User: The target is a helix-turn-helix transcriptional regulator from Cyanobacteriota: MHQYFDQTLKQLGITGKKLAEVTGVSTTHISEFRNGKTNPSCEMLERMLDGADQITPGAKRYFCELLAGKEPRPVEDPIELLDDTQLARLLLKVANRLEKRKLGLSQELLSA
The starting antibody Fv: VH: DVQLQESGPGLVKPSQSLSLTCTVTGYSITSGYEWNWIRQFPGNELEWMGYIYYDGTTRYNPSLKSRISITRDTSKNQFFLQLNPVTTEDTATYYCARDDADGPLLLYWGQGTLVTVSA VL: DIKMTQSPSLMSASPGEKVTMTCSASSSIYNVYWYQQKPRSSPKPWIYLTSNLASGVPARFSGSGSGTSYSLTISSMEAEDAATYYCQQSSSFSYTFGAGTKLEIK

Predicted starting complex, target first:
């Protein structure tokens, strides 16, 4: 448990200081868990994982994949960190890709 | 404070086993952190080899997985590298190192020990 | 496995010059770590988590980047900065290093 928690934070670049800010858990408690000196309750562990997921969406899944003995899939750029302009650009990219699929098929049929 | 020091034979023959010891002072290897082995080839290229974690679990560079073993003796506060079999391509300076949780991935380094693999 | 490519492999700078070296990853990573190494010495942690200076590192150093492209910058070159700099990623299980950039003083 401690190993996979520590590894998740380390690989995703999540500091104990930032996690403490998000969760209200002390930096000392986070450090002691990462070093195997204490065991949090299941509720506390979930709170810390939820906090990590707040900082980097996908962090909880990353931890669970490590725990299951799998090589975790990368976390993608978190959509929740995008401002409104960035979100609008993402939506336009998605819409444009869908239209290219339809227009591409139509253009192929016309040129045949 | 925290110090790491590598020791072991400086010369190993091809097809034999390389065995190195890292002696740690100033911190217990069971109290936290990743206890790493890194090597540096004659062309100065660095390769992370693997670690033993404070709970005794290990993780290895996939390129070495069939040849590497990292173990420890907690009563002596030492951890070990075994690489078997070796070739002349395993000639390198070998370092042991400890990480930091919120800081550098490899914070404290030993002085390094040169191992030459030669007939 | 994620390959780290450092550029240039060798560079020179005069005292006071701004120096920038790059580290590129073969796929997107979350952070890089930088090490300084001088001859006959172990590498020293220099920059961690992309942009944080390790203890004792002069303020003229900075790190930046995201995704696949990262850099180390020296705002004003000093003679003591002549060294080899390595980058490292921790986003995969192999903790891959770059091949290094050797920085010389003119």
């Amino acid at each position: 448990m401690h190993q996979y928690f520590d590894q998740t934070l380390k690989q995703l670049g999540i500091t104990g200081k930032k996690l403490a800010e998000v969760t209200g858990v002390s930096t000392t408690h986070i450090s002691e868990f990462r070093n195997g000196k204490t065991n949090p309750s299941c509720e506390m562990l979930e709170r810390m994982l939820d906090g990590a997921d707040q900082i980097t969406p996908g962090a909880k899944r990353y931890f669970c994949e490590l725990l299951a003995g799998k090589e975790p899939r990368p976390v993608e750029d978190p959509i929740e960190l995008l401002d409104d302009t960035q979100l609008a650009r993402l939506l336009l990219k998605v819409a444009n890709r869908l239209e290219k699929r339809k227009l591409g098929l139509s253009q192929e049929l016309l040129s045949a | 404070d925290v110090q790491l020091q590598e020791s072991g034979p400086g010369l190993v023959k091809p097809s034999q086993s390389l065995s190195l010891t890292c002696t740690v002072t100033g911190y217990s290897i069971t109290s936290g952190y990743e206890w790493n082995w890194i090597r540096q080839f004659p062309g100065n290229e660095l390769e992370w080899m693997g670690y033993i974690y404070y709970d005794g679990t290990t993780r290895y560079n996939p390129s070495l997985k069939s040849r590497i073993s990292i173990t420890r003796d907690t009563s002596k506060n030492q951890f070990f590298l075994q690489l078997n079999p070796v070739t002349t391509e395993d000639t390198a300076t070998y370092y042991c190192a400890r990480d930091d949780a919120d800081g550098p991935l490899l914070l404290y380094w030993g002085q390094g020990t040169l191992v030459t693999v030669s007939a | 496995d994620i390959k780290m490519t450092q550029s240039p492999s060798l560079m020179s700078a005069s005292p006071g010059e701004k120096v920038t070296m790059t580290c590129s990853a073969s796929s997107s990573i979350y952070n890089v770590y930088w090490y300084q190494q001088k001859p006959r010495s172990s590498p020293k942690p220099w920059i961690y988590l992309t942009s944080n200076l390790a203890s004792g590192v002069p303020a003229r150093f900075s790190g930046s980047g995201s995704g696949t492209s990262y850099s180390l910058t020296i705002s004003s070159m000093e003679a003591e900065d002549a060294a080899t700099y390595y980058c490292q990623q921790s986003s995969s299980f192999s903790y891959t290093f770059g091949a290094g950039t050797k920085l010389e003083i003119k």
Where is the site?

Expert: VH sits against the target's first helix, around Q3, D6 and K10, and reaches R34 and N35. VL meets L12 and the loop residues G13 and V75. Numbering is sequential along each chain; binder residues carry VH or VL, and the rest are the target's. All structures and binding changes here are computed, not measured.

User: Say the first trial puts VH Y53T and D102T into the binder. Gain, loss, or no real change?

Expert: A predicted loss. VH Y53 hydrogen-bonds to D6 and the R34 backbone, while VH D102 forms a salt bridge with R34. Threonine lacks the reach of one and the charge of the other, but the variant has no reliable pose to confirm either explanation.

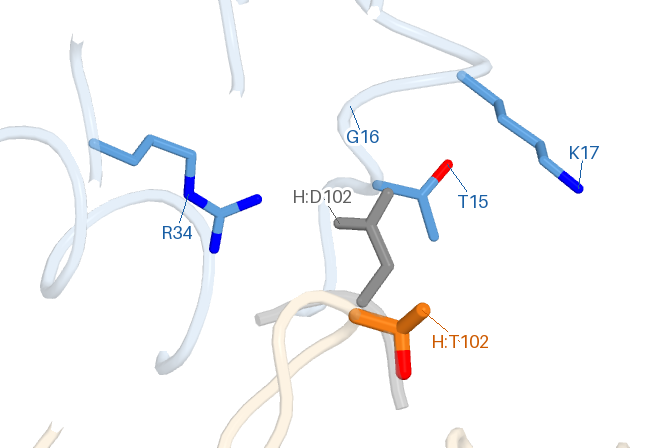
VH D102T overlaid on the earlier pose near T15, G16, K17 and R34, with the old side chain gray, the new one orange and target residues blue. Each close-up shows one of several predicted models, with close polar atoms joined by dashes; only those that persist from model to model count as bonds in the text.

User: Say whether VH D99L with A101Y raises predicted binding.

Expert: It doesn't; it lowers it. VH D99 pairs with K10, which leucine cannot do, and VH A101 bonds to R34 through its backbone. The new contacts are uncertain.

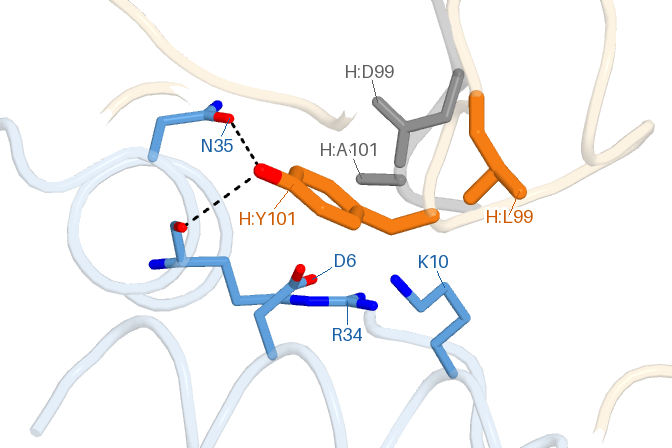
VH A101Y and D99L with D6, K10, R34 and N35.

User: Statement: VH D102S with VL Y95G would impair recognition. True?

Expert: True, recognition is predicted to suffer. Serine gives up the charge facing R34, and glycine removes a ring that grazes K10 and Q11. With no dependable pose, either could be responsible.

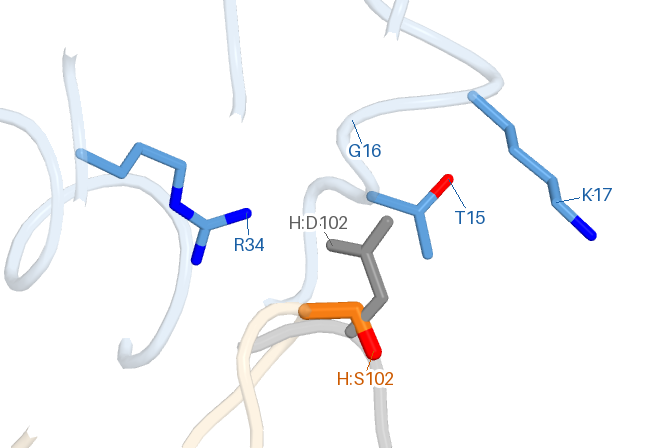
VH D102S overlaid on the earlier pose near T15, G16, K17 and R34.

User: Say we introduce VH D55E and A101F. Gain, loss, or no change?

Expert: A large predicted gain, making this the running best. VH D55 only brushes Q3, whereas the longer glutamate hydrogen-bonds to H2. VH F101 trades alanine's backbone bond for packing against S31, R34 and N35, plausibly filling space a methyl leaves empty. VH D102 also gains a bond to the K17 backbone.

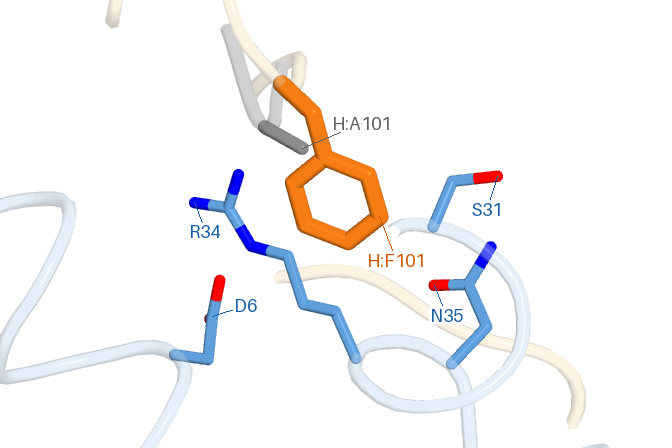
VH A101F with D6, S31, R34 and N35.

User: Does VH D100E with VL S92E raise predicted binding?

Expert: It doesn't; it lowers it sharply. The original residues only skim K10 and Q11, respectively, and the variant cannot be placed reliably, so contacts don't explain the drop.

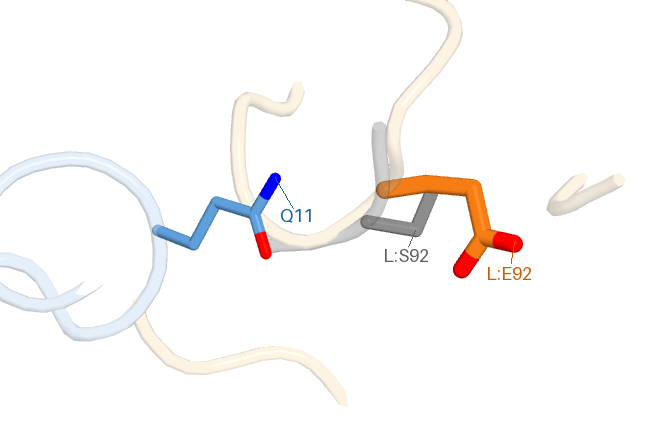
VL S92E with Q11.

User: Statement: VH Y27S with Y53A would impair recognition. True?

Expert: True, and severely, in the prediction. VH Y27 lightly touches N35, and VH Y53 rests on Q3. Losing two rings may undermine the loops' shape or packing, though the resulting pose is uncertain.

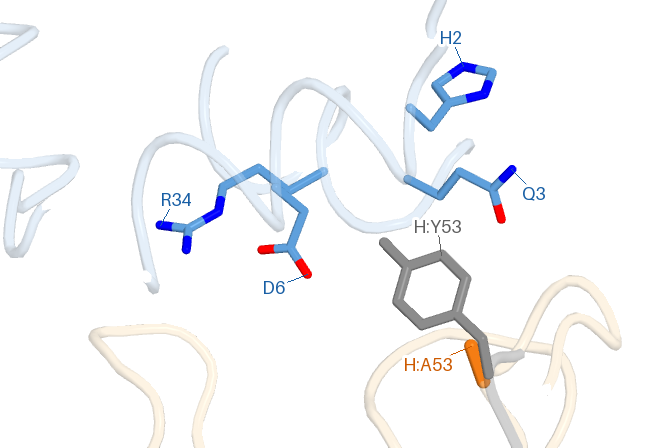
VH Y53A overlaid on the earlier pose near H2, Q3, D6 and R34.

User: Say we make VH E55D and F101Y. Gain, loss, or no change?

Expert: No real predicted change, so the running best stays. The bond to H2 goes, while VH Y101 packs against D6, R34 and N35 and hydrogen-bonds to N35. This variant is simply the start plus VH A101Y, so a ring there suffices for the large gain. It also differs from the second trial only in keeping VH D99, which pins that loss on VH D99L.

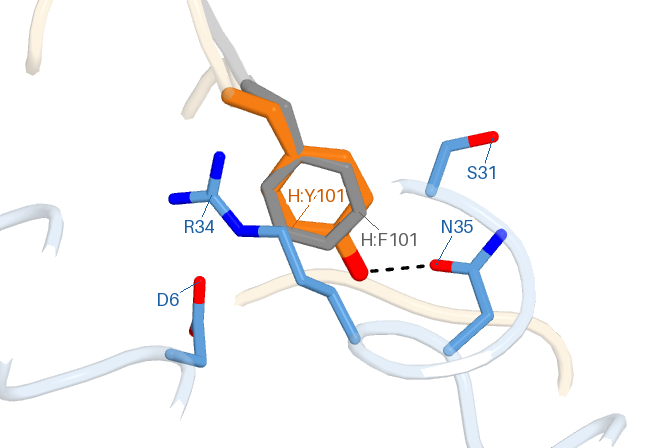
VH F101Y with D6, S31, R34 and N35.

User: Say whether VH R59W with VL S92R raises predicted binding.

Expert: It doesn't; it falls steeply. The original side chains have only glancing contact with Q7 and Q11. Both replacements are bulky and may crowd that helix, but no trustworthy pose shows it.

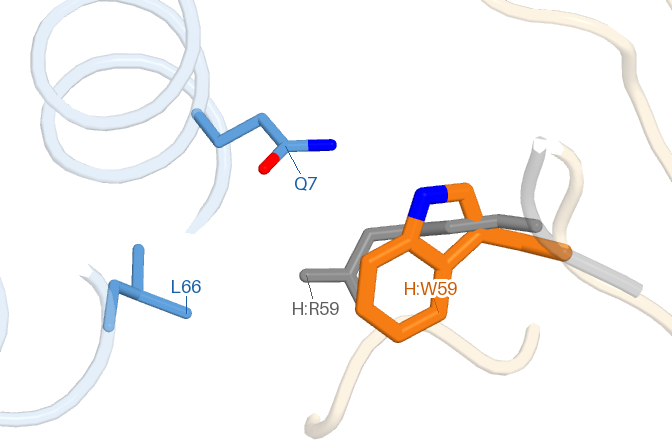
VH R59W with Q7 and L66.

User: Statement: VH Y54G with VL Y30F would impair recognition. True?

Expert: True, predicted recognition weakens. VH Y54 lies against R34, N35 and G36 and bonds to the R34 and G36 backbones; glycine keeps none of this. VL F30 loses tyrosine's bond to the V75 backbone and settles against L12, Y62 and P74. The whole pose shifts, perhaps because both anchors loosen.

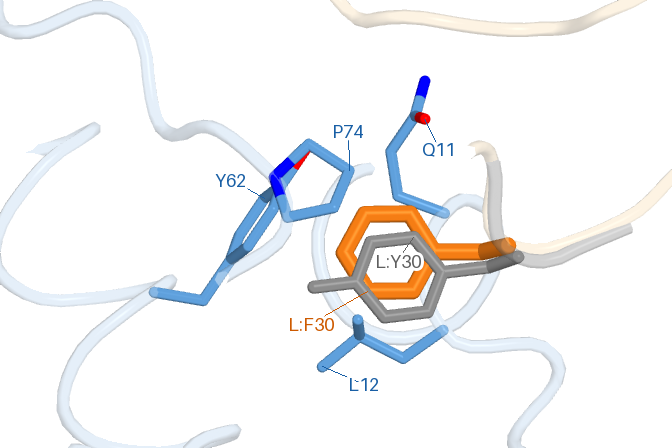
VL Y30F with Q11, L12, Y62 and P74, the old binder overlaid on the new pose.

User: Say we engineer in VH E34D and E55Y. Gain, loss, or no change?

Expert: A large predicted loss. VH E34 forms a salt bridge with K10 close to the like-charged D6, and a shorter acid may not manage that geometry. VH E55Y also replaces the residue bonding to H2. The pose is too uncertain to separate them.

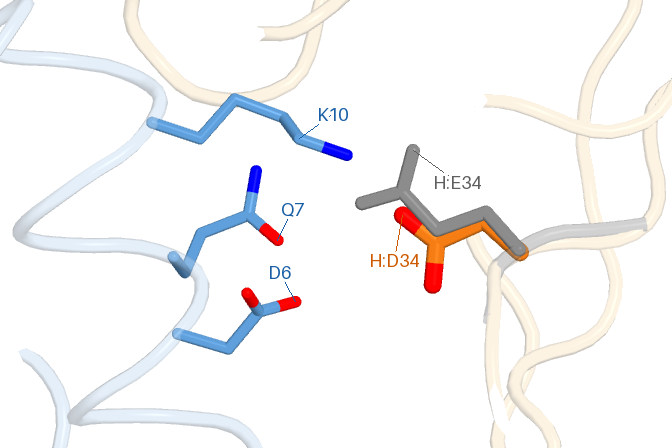
VH E34D overlaid on the earlier pose near D6, Q7 and K10.

User: Does VL S91A with Y95E raise predicted binding?

Expert: It doesn't; it drops greatly. VL S91 skims Q11 and Y62, and VL Y95 skims Q7 and K10. Such light contacts explain little, and no clear pose emerges; these residues may instead support their loop.

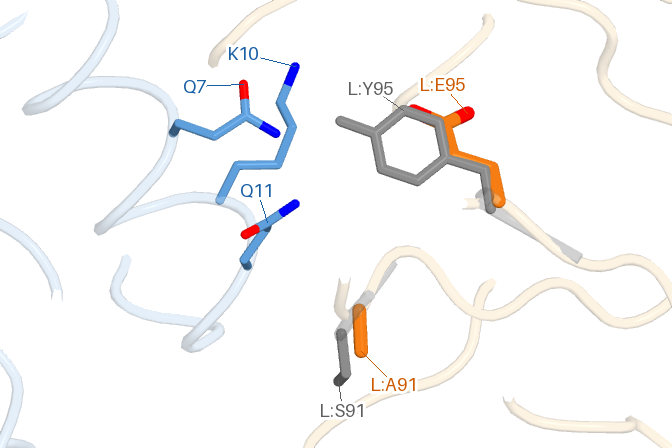
VL S91A and Y95E overlaid on the earlier pose near Q7, K10 and Q11.

User: Statement: VL L49T with F93M would impair recognition. True?

Expert: True, according to the prediction. VL T49 packs against G13 where leucine only grazes T15, but VL M93 gives up the ring's contact with E71 and just brushes Q7 and Q11. VH Y51 also loses its bond to Q7. Which change matters is unresolved.

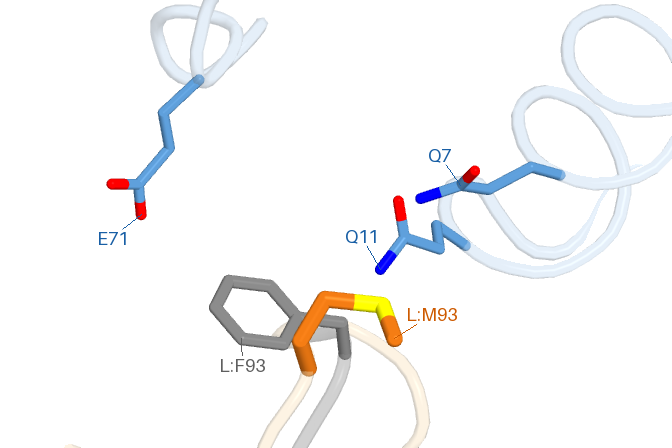
VL F93M with Q7, Q11 and E71.

User: Say we try VH R59K and VL S92E. Gain, loss, or no change?

Expert: A predicted gain, and the new running best. The two positions still only graze Q7 and Q11, so their own contacts don't explain it. VL F93 moves from E71 onto Q7, and the VH Y51 bond to Q7 disappears. VL S92E also appears in an earlier losing pair, a reminder that a paired result cannot judge one mutation.

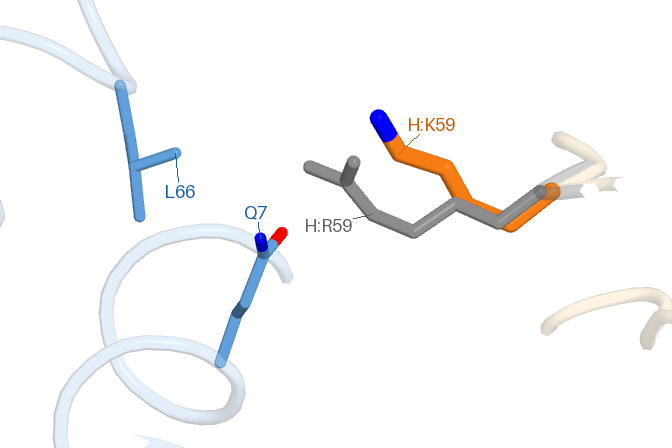
VH R59K with Q7 and L66.

User: Say whether VH Y51F with VL Y33F raises predicted binding.

Expert: It does, and both carry forward in the running best. VH Y51 only brushes Q3, VL Y33 has no lasting target contact, and neither phenylalanine has any. Dropping two hydroxyls might help the binder's own packing, but the interface shows no cause.

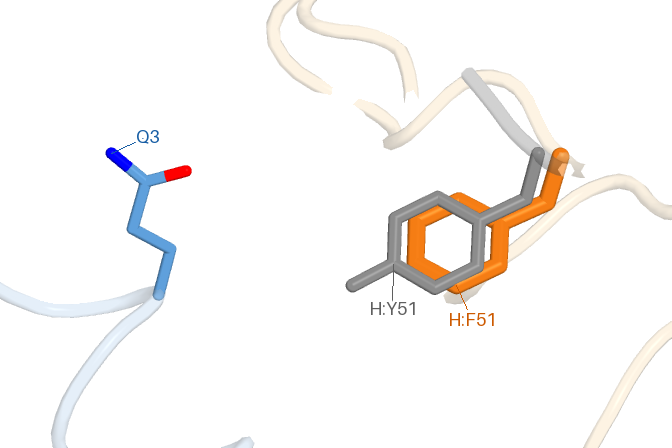
VH Y51F with Q3.

User: Statement: VH Y33F with Y53F would impair recognition. True?

Expert: True, predicted recognition declines. VH F33 keeps the backbone bond to N35. VH F53 stays on Q3 but loses both packing and a hydrogen bond with D6, making that missing hydroxyl the likelier cause.

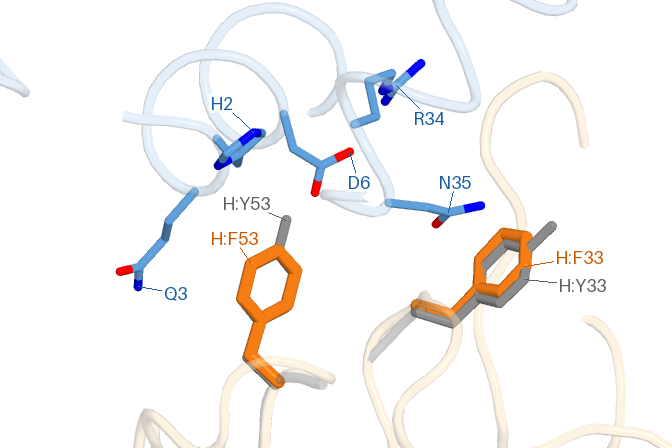
VH Y53F and Y33F with H2, Q3, D6, R34 and N35.

User: Say we add VL Y30R and L49V. Gain, loss, or no change?

Expert: A large predicted loss. VL R30 still contacts L12 and bonds to the V75 backbone, but lacks the ring's packing on V75. The shorter VL V49 leaves G13. VH E34 packing on K10 and the VH Y53 bond to D6 also go, suggesting the disturbance spreads.

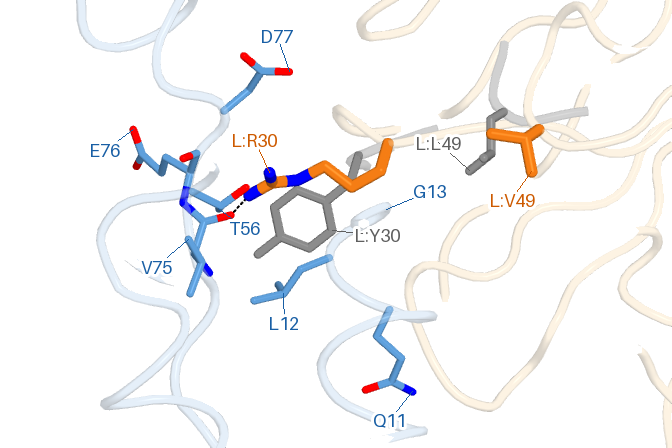
VL Y30R and L49V with Q11, L12, G13, T56, V75, E76 and D77.

User: Which design is best overall?

Expert: The one with VH Y51F, D55E, R59K and A101F plus VL Y33F and S92E. It is predicted to bind far better than the start, with moderate confidence in its interface.

Its sequence: VH: DVQLQESGPGLVKPSQSLSLTCTVTGYSITSGYEWNWIRQFPGNELEWMGFIYYEGTTKYNPSLKSRISITRDTSKNQFFLQLNPVTTEDTATYYCARDDFDGPLLLYWGQGTLVTVSA VL: DIKMTQSPSLMSASPGEKVTMTCSASSSIYNVFWYQQKPRSSPKPWIYLTSNLASGVPARFSGSGSGTSYSLTISSMEAEDAATYYCQQSSEFSYTFGAGTKLEIK

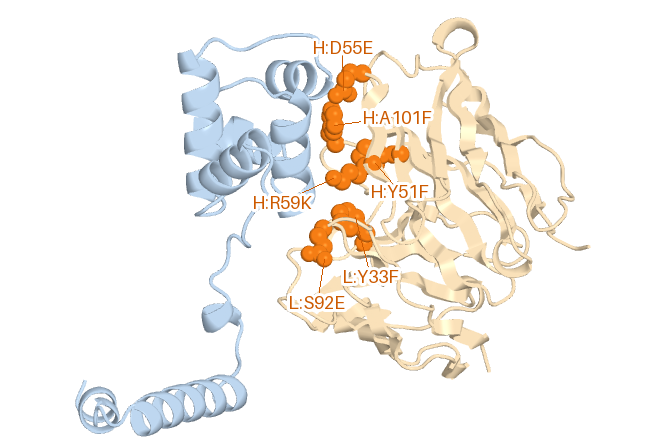
The whole final complex, target pale blue and binder pale orange, with side chains that differ from the start as orange spheres.

User: What does this target want from a binder?

Expert: Most clearly, the predictions favor phenylalanine or tyrosine at VH 101 against R34 and N35, and aspartate over leucine at VH 99 facing K10.

Paired mutations give weaker support for keeping VH E34 as a second acid for K10, and VH D102 beside T15, G16 and K17. They also favor tyrosines that both pack and hydrogen-bond: VH Y53 at Q3 and D6, VH Y54 along R34 to G36, and VL Y30 at L12 and V75. VL L49 and F93 add packing at G13 and Q7.

The changes to avoid, on these predictions, are shortening or neutralizing those acids, stripping rings or hydroxyls from those tyrosines, and placing tryptophan at VH 59 together with arginine at VL 92.